User: I have a target, the putative ribosomal N-acetyltransferase YdaF from Thermomonosporaceae, and a 64-residue minibinder.

Target: MAMTTPARFVHSLGPDAALLLRTPAIAEAFHELLAANQERLARWDPGACPVPLTLENTRARLETNLRAALDGTQVPVAIATPRPGGWRLVGAANLRVSGRSGEVGYWIDAGHEGRGLVTRTVAVLLDHGFGTLGLQRVILSTAAANHRSRAVADRLGFTLIAGPDRPPAEVVYRLLAGEWTGALSG

Starting binder: MTKDEKEYEKLEKEEDELQEEAFKILMSYPPGDEGDPEQKEKLRELIEKMLEVSKKMIKIKEKQ

Computed backbone of the complex, before any changes:
Amino acid sequence: MAMTTPARFVHSLGPDAALLLRTPAIAEAFHELLAANQERLARWDPGACPVPLTLENTRARLETNLRAALDGTQVPVAIATPRPGGWRLVGAANLRVSGRSGEVGYWIDAGHEGRGLVTRTVAVLLDHGFGTLGLQRVILSTAAANHRSRAVADRLGFTLIAGPDRPPAEVVYRLLAGEWTGALSG
Amino acid sequence: MTKDEKEYEKLEKEEDELQEEAFKILMSYPPGDEGDPEQKEKLRELIEKMLEVSKKMIKIKEKQ
Repeated sequence: MAMTTPARFVHSLGPDAALLLRTPAIAEAFHELLAANQERLARWDPGACPVPLTLENTRARLETNLRAALDGTQVPVAIATPRPGGWRLVGAANLRVSGRSGEVGYWIDAGHEGRGLVTRTVAVLLDHGFGTLGLQRVILSTAAANHRSRAVADRLGFTLIAGPDRPPAEVVYRLLAGEWTGALSG
Repeated sequence: MTKDEKEYEKLEKEEDELQEEAFKILMSYPPGDEGDPEQKEKLRELIEKMLEVSKKMIKIKEKQ
């Protein structure tokens, strides 16, 4: 099945989901996932897809992401659900790091919304960012009309600090280190 | 299995082991200037090897 990888190691999010580091080894599966969501990503997260969207450019993006992880400037993960013999990729997230600030971005396949997968993923990234990386703040930007993304921000305790001005408009949320109490604890 | 299929499976196993170790370092230790230089160098070695393994896997797939 498309979007499936046989990777044996994952970071567990519970019985129904896991995170994988985004590496060129998952390029074919990740490219299929991007292609299947291309129109929605162009609308809600225009930077998510390489331009043009080709397998070669997907591999190059994954290599760039991995080198950024080495530099300490990104934490690039894919969200996966279990399949016989492997994992189905269903979404992605990234924590971008600059100084003591972070910015989190994420998206998920439409067929996998409503299961708390993004919330659990971002909580792991926030624990890492505030705990391990010592970040003072994390920013989340999303389209004003992207109600599902905004609900994730609200659920995790982010504060709306900018927007909307007018369509097409983005809103900006912020979470301060002192406001974060740990994954799903509060 | 063909010779190429055996080599590809070997590379998949190697990639999985490299990812496990790299992800553990990435998520468990302070990165950046305040991180342990030995762990940062280890992460660098793992990532460069993962990229090398990926290139080999791609070459095998392109022959098929």

How does the binder sit?

Model: All structures and binding effects here are computed, not measured. The binder lays two helices on the target. On the first, F23 nestles against target H11, L19, L20 and V77, while L26 meets target A69. On the second, L43, R44 and I47 gather around target L70, and E48 and K61 form salt bridges with target R67 and E28.

User: Should I expect D to Y at position 16, G to K at 32, P to A at 37 and E to D at 48 to boost binding?

Model: No, expect a decline, so the starting design remains the current lead. Y16 keeps the hydrogen bond to the backbone of target R8 and adds contact with target P6 through R8. D48 still pairs with target R67, and positions 32 and 37 stay off the interface. These contacts don't explain the drop.

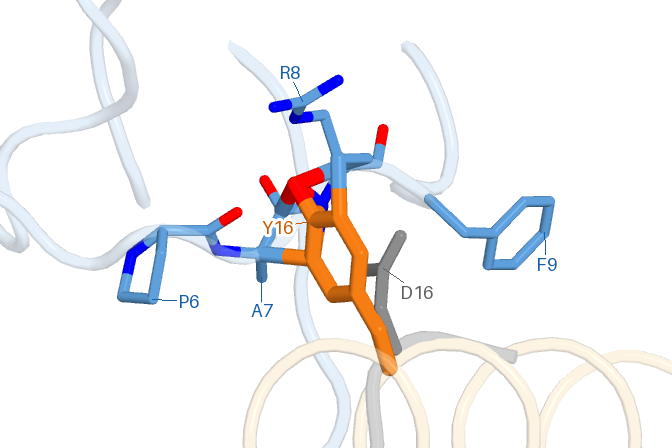
D to Y at position 16 beside target P6, A7, R8 and F9, with the old side chain gray, the new one orange and target residues blue. Dashes in these pictures mark polar contacts in a single prediction; the discussion ignores those that don't recur across predictions.

User: How does binding shift, if at all, with Q to S at position 19?

Model: It is predicted to shift upward, and this mutant becomes the current lead. Q19 rests on target L21, whereas serine only grazes target L21 and T23, and binder L51 loses target L66. With less contact, the gain is not obvious, though a small side chain may let the first helix settle better.

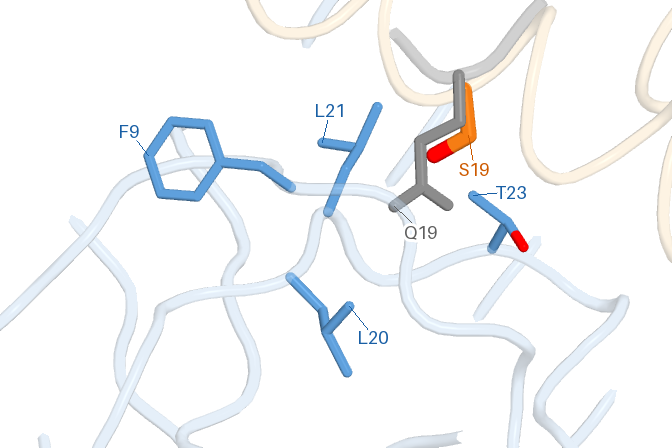
Q to S at position 19, with target F9, L20, L21 and T23.

User: Is the interaction likely to be reinforced by Y to R at position 8, E to S at 12, E to M at 17 and M to P at 27?

Model: No, likely undermined severely, with no reliable placement of the binder. Of the original residues, only M27 makes firm contact, against target H128. Proline there could both remove that contact and distort the helix, but the substitutions aren't separated.

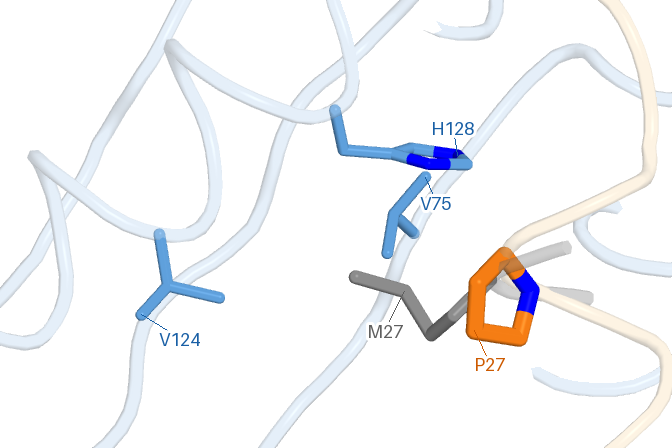
M to P at position 27, overlaid on the current lead's pose near target V75, V124 and H128.

User: How does F to N at position 23 fare against the current lead?

Model: It fares far worse in the prediction, which finds no trustworthy binding position. F23 lies against target H11, L19, L20, L21 and V77. This version of the binder seems to depend on the ring covering that largely hydrophobic patch.

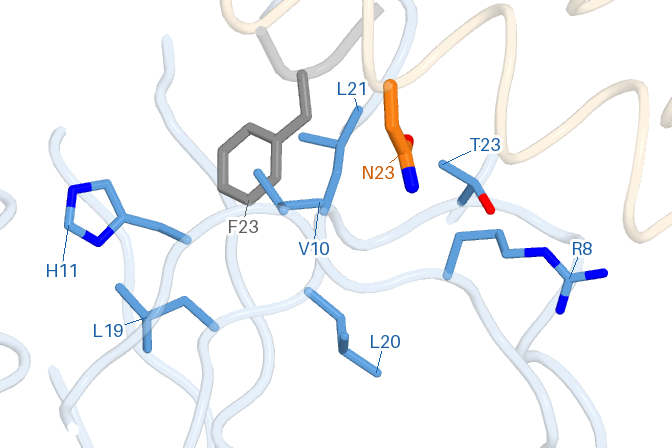
F to N at position 23, with target V10, H11, L19, L20 and L21.

User: Should I expect a boost from D to Y at position 16, E to D at 17, E to Y at 20 and P to N at 30?

Model: Yes, a boost is likely, and all four carry forward. Y16 keeps a hydrogen bond to target T5 and spreads over target M3, F9 and A25. D17 gains a salt bridge with target R8, Y20 covers target R8 and F9, and loop residue N30 settles on target L133. Binder S19 and K40 gain hydrogen bonds to target T23 and the L70 backbone, while E15 loses its bond to T23. Broader coverage may help, but Y16 also appears in the first mutant, so it guarantees nothing.

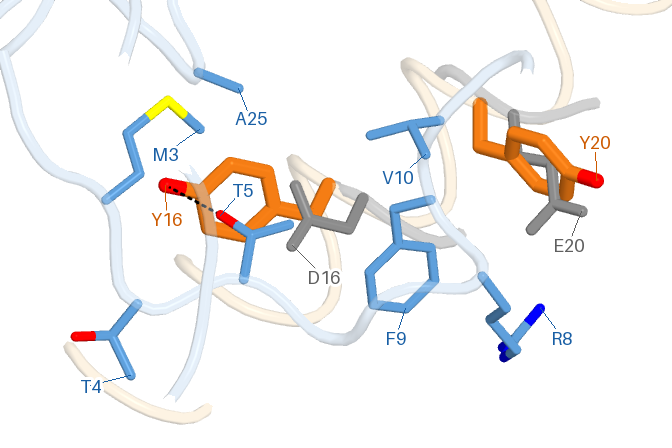
D to Y at position 16 and E to Y at 20, with target M3, T5, R8, F9 and A25.

User: Which way does binding move with L to F at position 26?

Model: It is predicted to move sharply downward. Leucine touches target A69, and phenylalanine reaches target L21 and V75 as well. However, binder K40 loses its hold on target L70, and S19 loses some contact with target T23. The ring may fit poorly enough to unseat its neighbors.

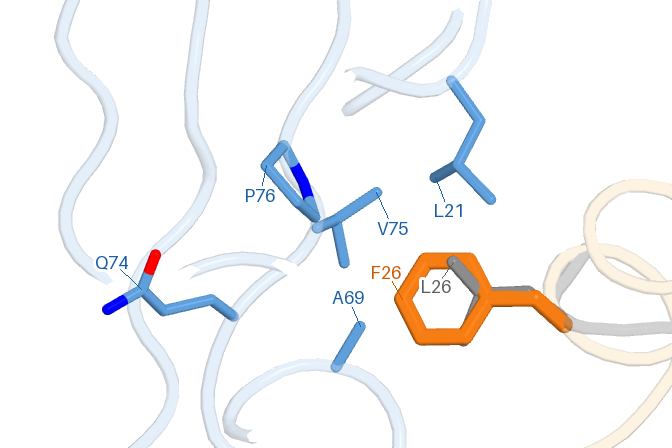
L to F at position 26, with target L21, A69 and V75.

User: Are E to G at position 15, M to A at 50 and L to R at 51 likely to reinforce the interaction?

Model: Yes, likely reinforced, making this the current lead. R51 trades leucine's contacts with target P24 and E63 for a salt bridge to E63. A50 keeps target T23 but releases L66, and G15 gives up a hydrogen bond to the target A25 backbone. Binder Y8 now bonds to target E28, and Y16 moves from target T5 and A25 toward L20 and I26. Pairing opposite charges is a plausible benefit, though no substitution is isolated.

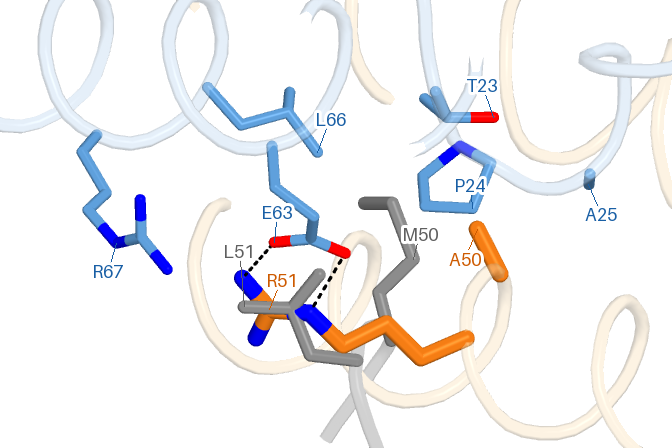
L to R at position 51 and M to A at 50, with target T23, P24, E63 and L66.

User: How does I to F at position 58 compare?

Model: It is predicted to fare about equally, so the current lead stays. I58 leans on target R59, while the ring only brushes target E28 and R59. Binder S54 gains a hydrogen bond to R59, perhaps offsetting the looser contact.

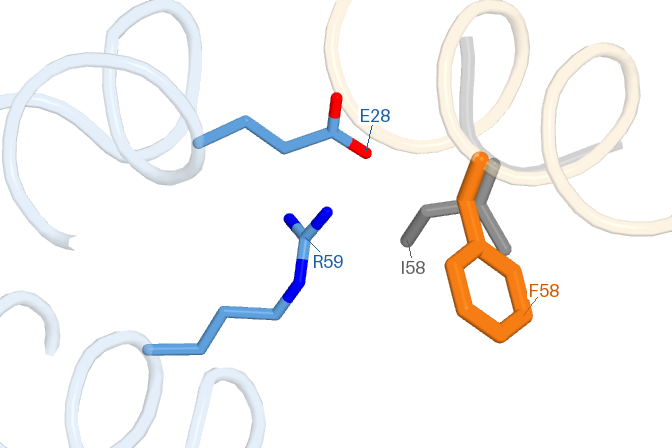
I to F at position 58, with target E28 and R59.

User: Should I expect S to A at position 54 to help binding?

Model: No, expect essentially no change. Alanine loses serine's hydrogen bond to the backbone of target P24 but still sits against that proline, suggesting the bond adds little.

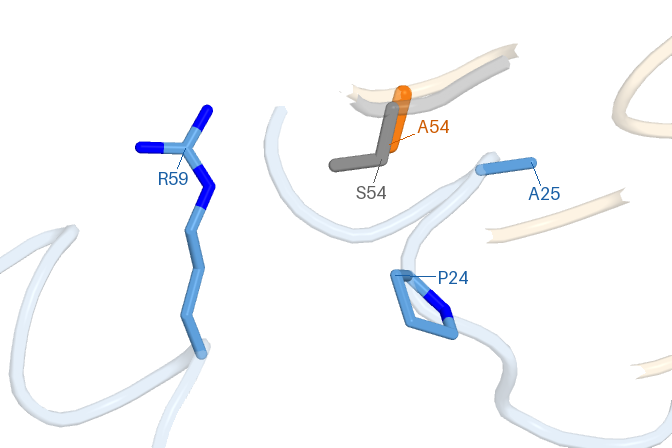
S to A at position 54, with target P24, A25 and R59.

User: Can you tell me how binding shifts with Y to L at position 20, L to I at 26 and K to V at 40?

Model: The predicted shift is downward. Tyrosine at 20 covers target A18 and L20, which leucine only skims. I26 keeps target A69 but swaps V75 for L21, and V40 loses the hydrogen bond to the target L70 backbone. Any of these could outweigh a new bond from binder Y16 to the target W87 backbone.

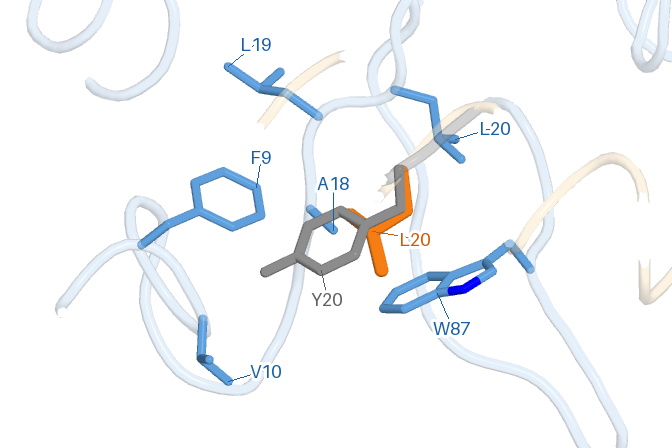
Y to L at position 20, with target A18, L19, L20 and W87.

User: Is Y to I at position 29 likely to strengthen the interaction?

Model: No, it is likely left as is. Either side chain at this loop position only grazes target H128, T132 and L133, so little seems at stake. Binder P31 gains target L70, while L26 loses target A69.

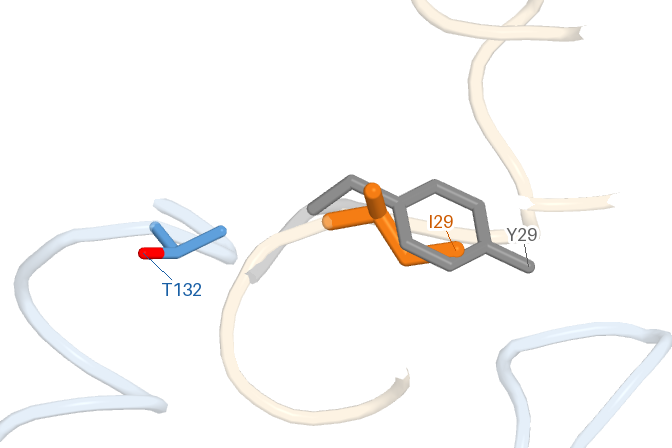
Y to I at position 29, with target T132.

User: How does a mutant with L to P at position 26, Y to L at 29, R to L at 44 and I to V at 58 fare?

Model: Far worse, by prediction. Position 26 leaves target A69 and V75 for R8, L29 only brushes target G72, and binder K40 loses its bond to target L70. L44 and V58 keep their partners, target L70 and R59. Proline disrupting the first helix is a reasonable but unconfirmed explanation.

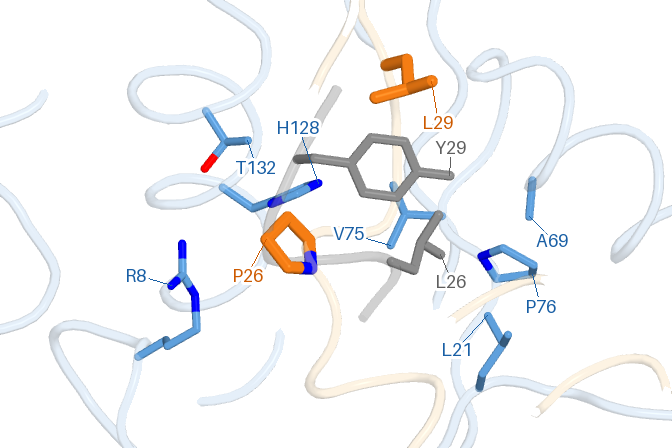
L to P at position 26 and Y to L at 29, with target R8, A69, V75 and T132.

User: Should I expect a boost from F to N at position 23, Y to I at 29 and K to R at 63?

Model: No, expect about the same binding. N23 keeps target L19, L20 and L21 but loses V77. I29 remains marginal and R63 stays off the interface. Binder M27 gains target V75 and L125, and P31 gains target L70, which may compensate for the missing ring.

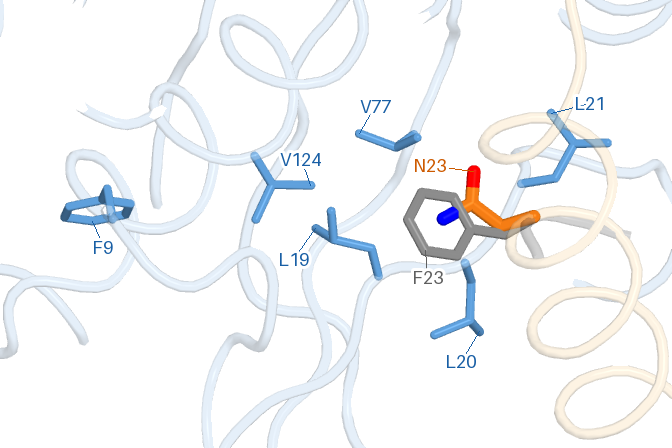
F to N at position 23, with target L19, L20, L21 and V77.

User: How does binding shift with S to G at position 19, Y to F at 20, L to Q at 26 and S to D at 54?

Model: It is predicted to fall steeply, with no dependable pose. The original residues all engage the target: S19 bonds to target L21 and T23, Y20 covers target A18 and L20, L26 meets target A69 and V75, and S54 bonds to target P24. Glycine could loosen the helix, and glutamine puts a polar group on a hydrophobic patch, but the blame can't be assigned.

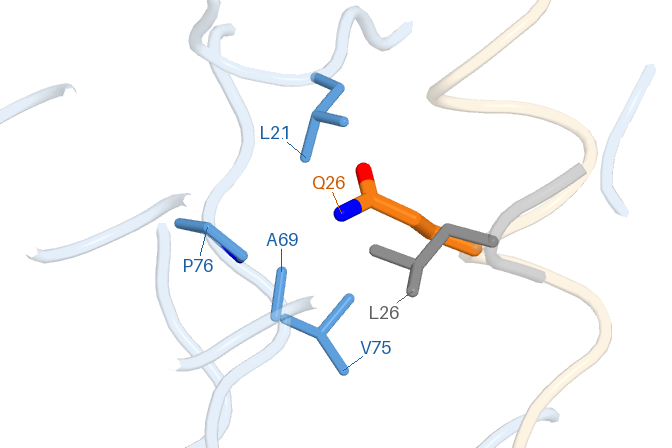
L to Q at position 26, overlaid on the current lead's pose near target L21, A69 and V75.

User: Is F to N at position 23, alone on the current lead, likely to reinforce the interaction?

Model: No, likely left much as it is. N23 keeps target L20 and L21 and loses L19 and V77, while binder M27 picks up target V75. The same substitution is very damaging in the earlier design, so the substitutions adopted since then appear to reduce reliance on this ring.

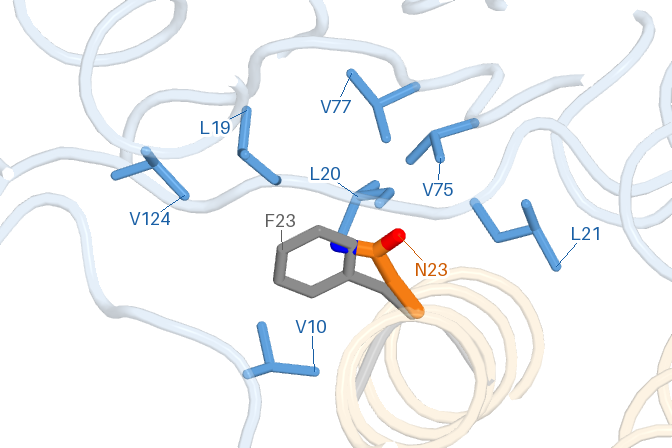
F to N at position 23, with target L19, L20, L21, V75 and V77.

User: How do F to M at position 23, P to A at 31 and K to T at 40 fare together?

Model: About equally, according to the prediction. Methionine, also hydrophobic, preserves the contacts with target L19, L20, L21 and V77. A31 loosens the contact with target G72, and T40 loses the hydrogen bond to target L70, so neither seems essential here.

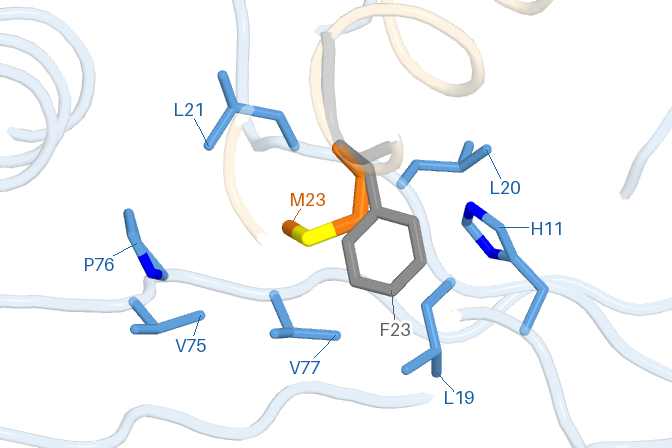
F to M at position 23, with target L19, L20, L21 and V77.

User: Which design is best overall?

Model: The seventh mutant, which has a confidently modelled interface and is predicted to bind far better than the start. It carries G15, Y16, D17, S19, Y20, N30, A50 and R51.

Final binder: MTKDEKEYEKLEKEGYDLSYEAFKILMSYNPGDEGDPEQKEKLRELIEKAREVSKKMIKIKEKQ

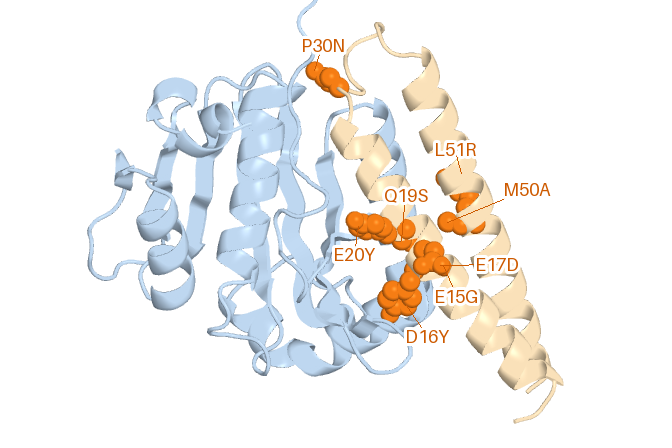
The final complex, with the target pale blue, the binder pale orange and side chains that differ from the start as orange spheres.

User: What does this target want from a binder?

Model: The predictions favor hydrophobic coverage with polar partners around it. On the binder's first helix, that means a small serine at 19 by target L21 and T23, leucine at 26 against target A69 and V75, and methionine at 27 against target V124 and H128. Tyrosines at 16 and 20 flank target L20, though their benefit is seen only in combination. Position 23 covers target L19 through L21, and accepts methionine or asparagine in the final design, although an earlier one needs its ring.

On the second helix, binder L43, R44 and I47 surround target L70, while positive residues at 51 and 61 pair with target E63 and E28. Binder positions 29, 54 and 58 tolerate isoleucine, alanine and phenylalanine respectively, without predicted gain. The predictions argue against proline within the first helix and against replacing L26: phenylalanine there is very costly alone, and every other mutant changing it also fares worse.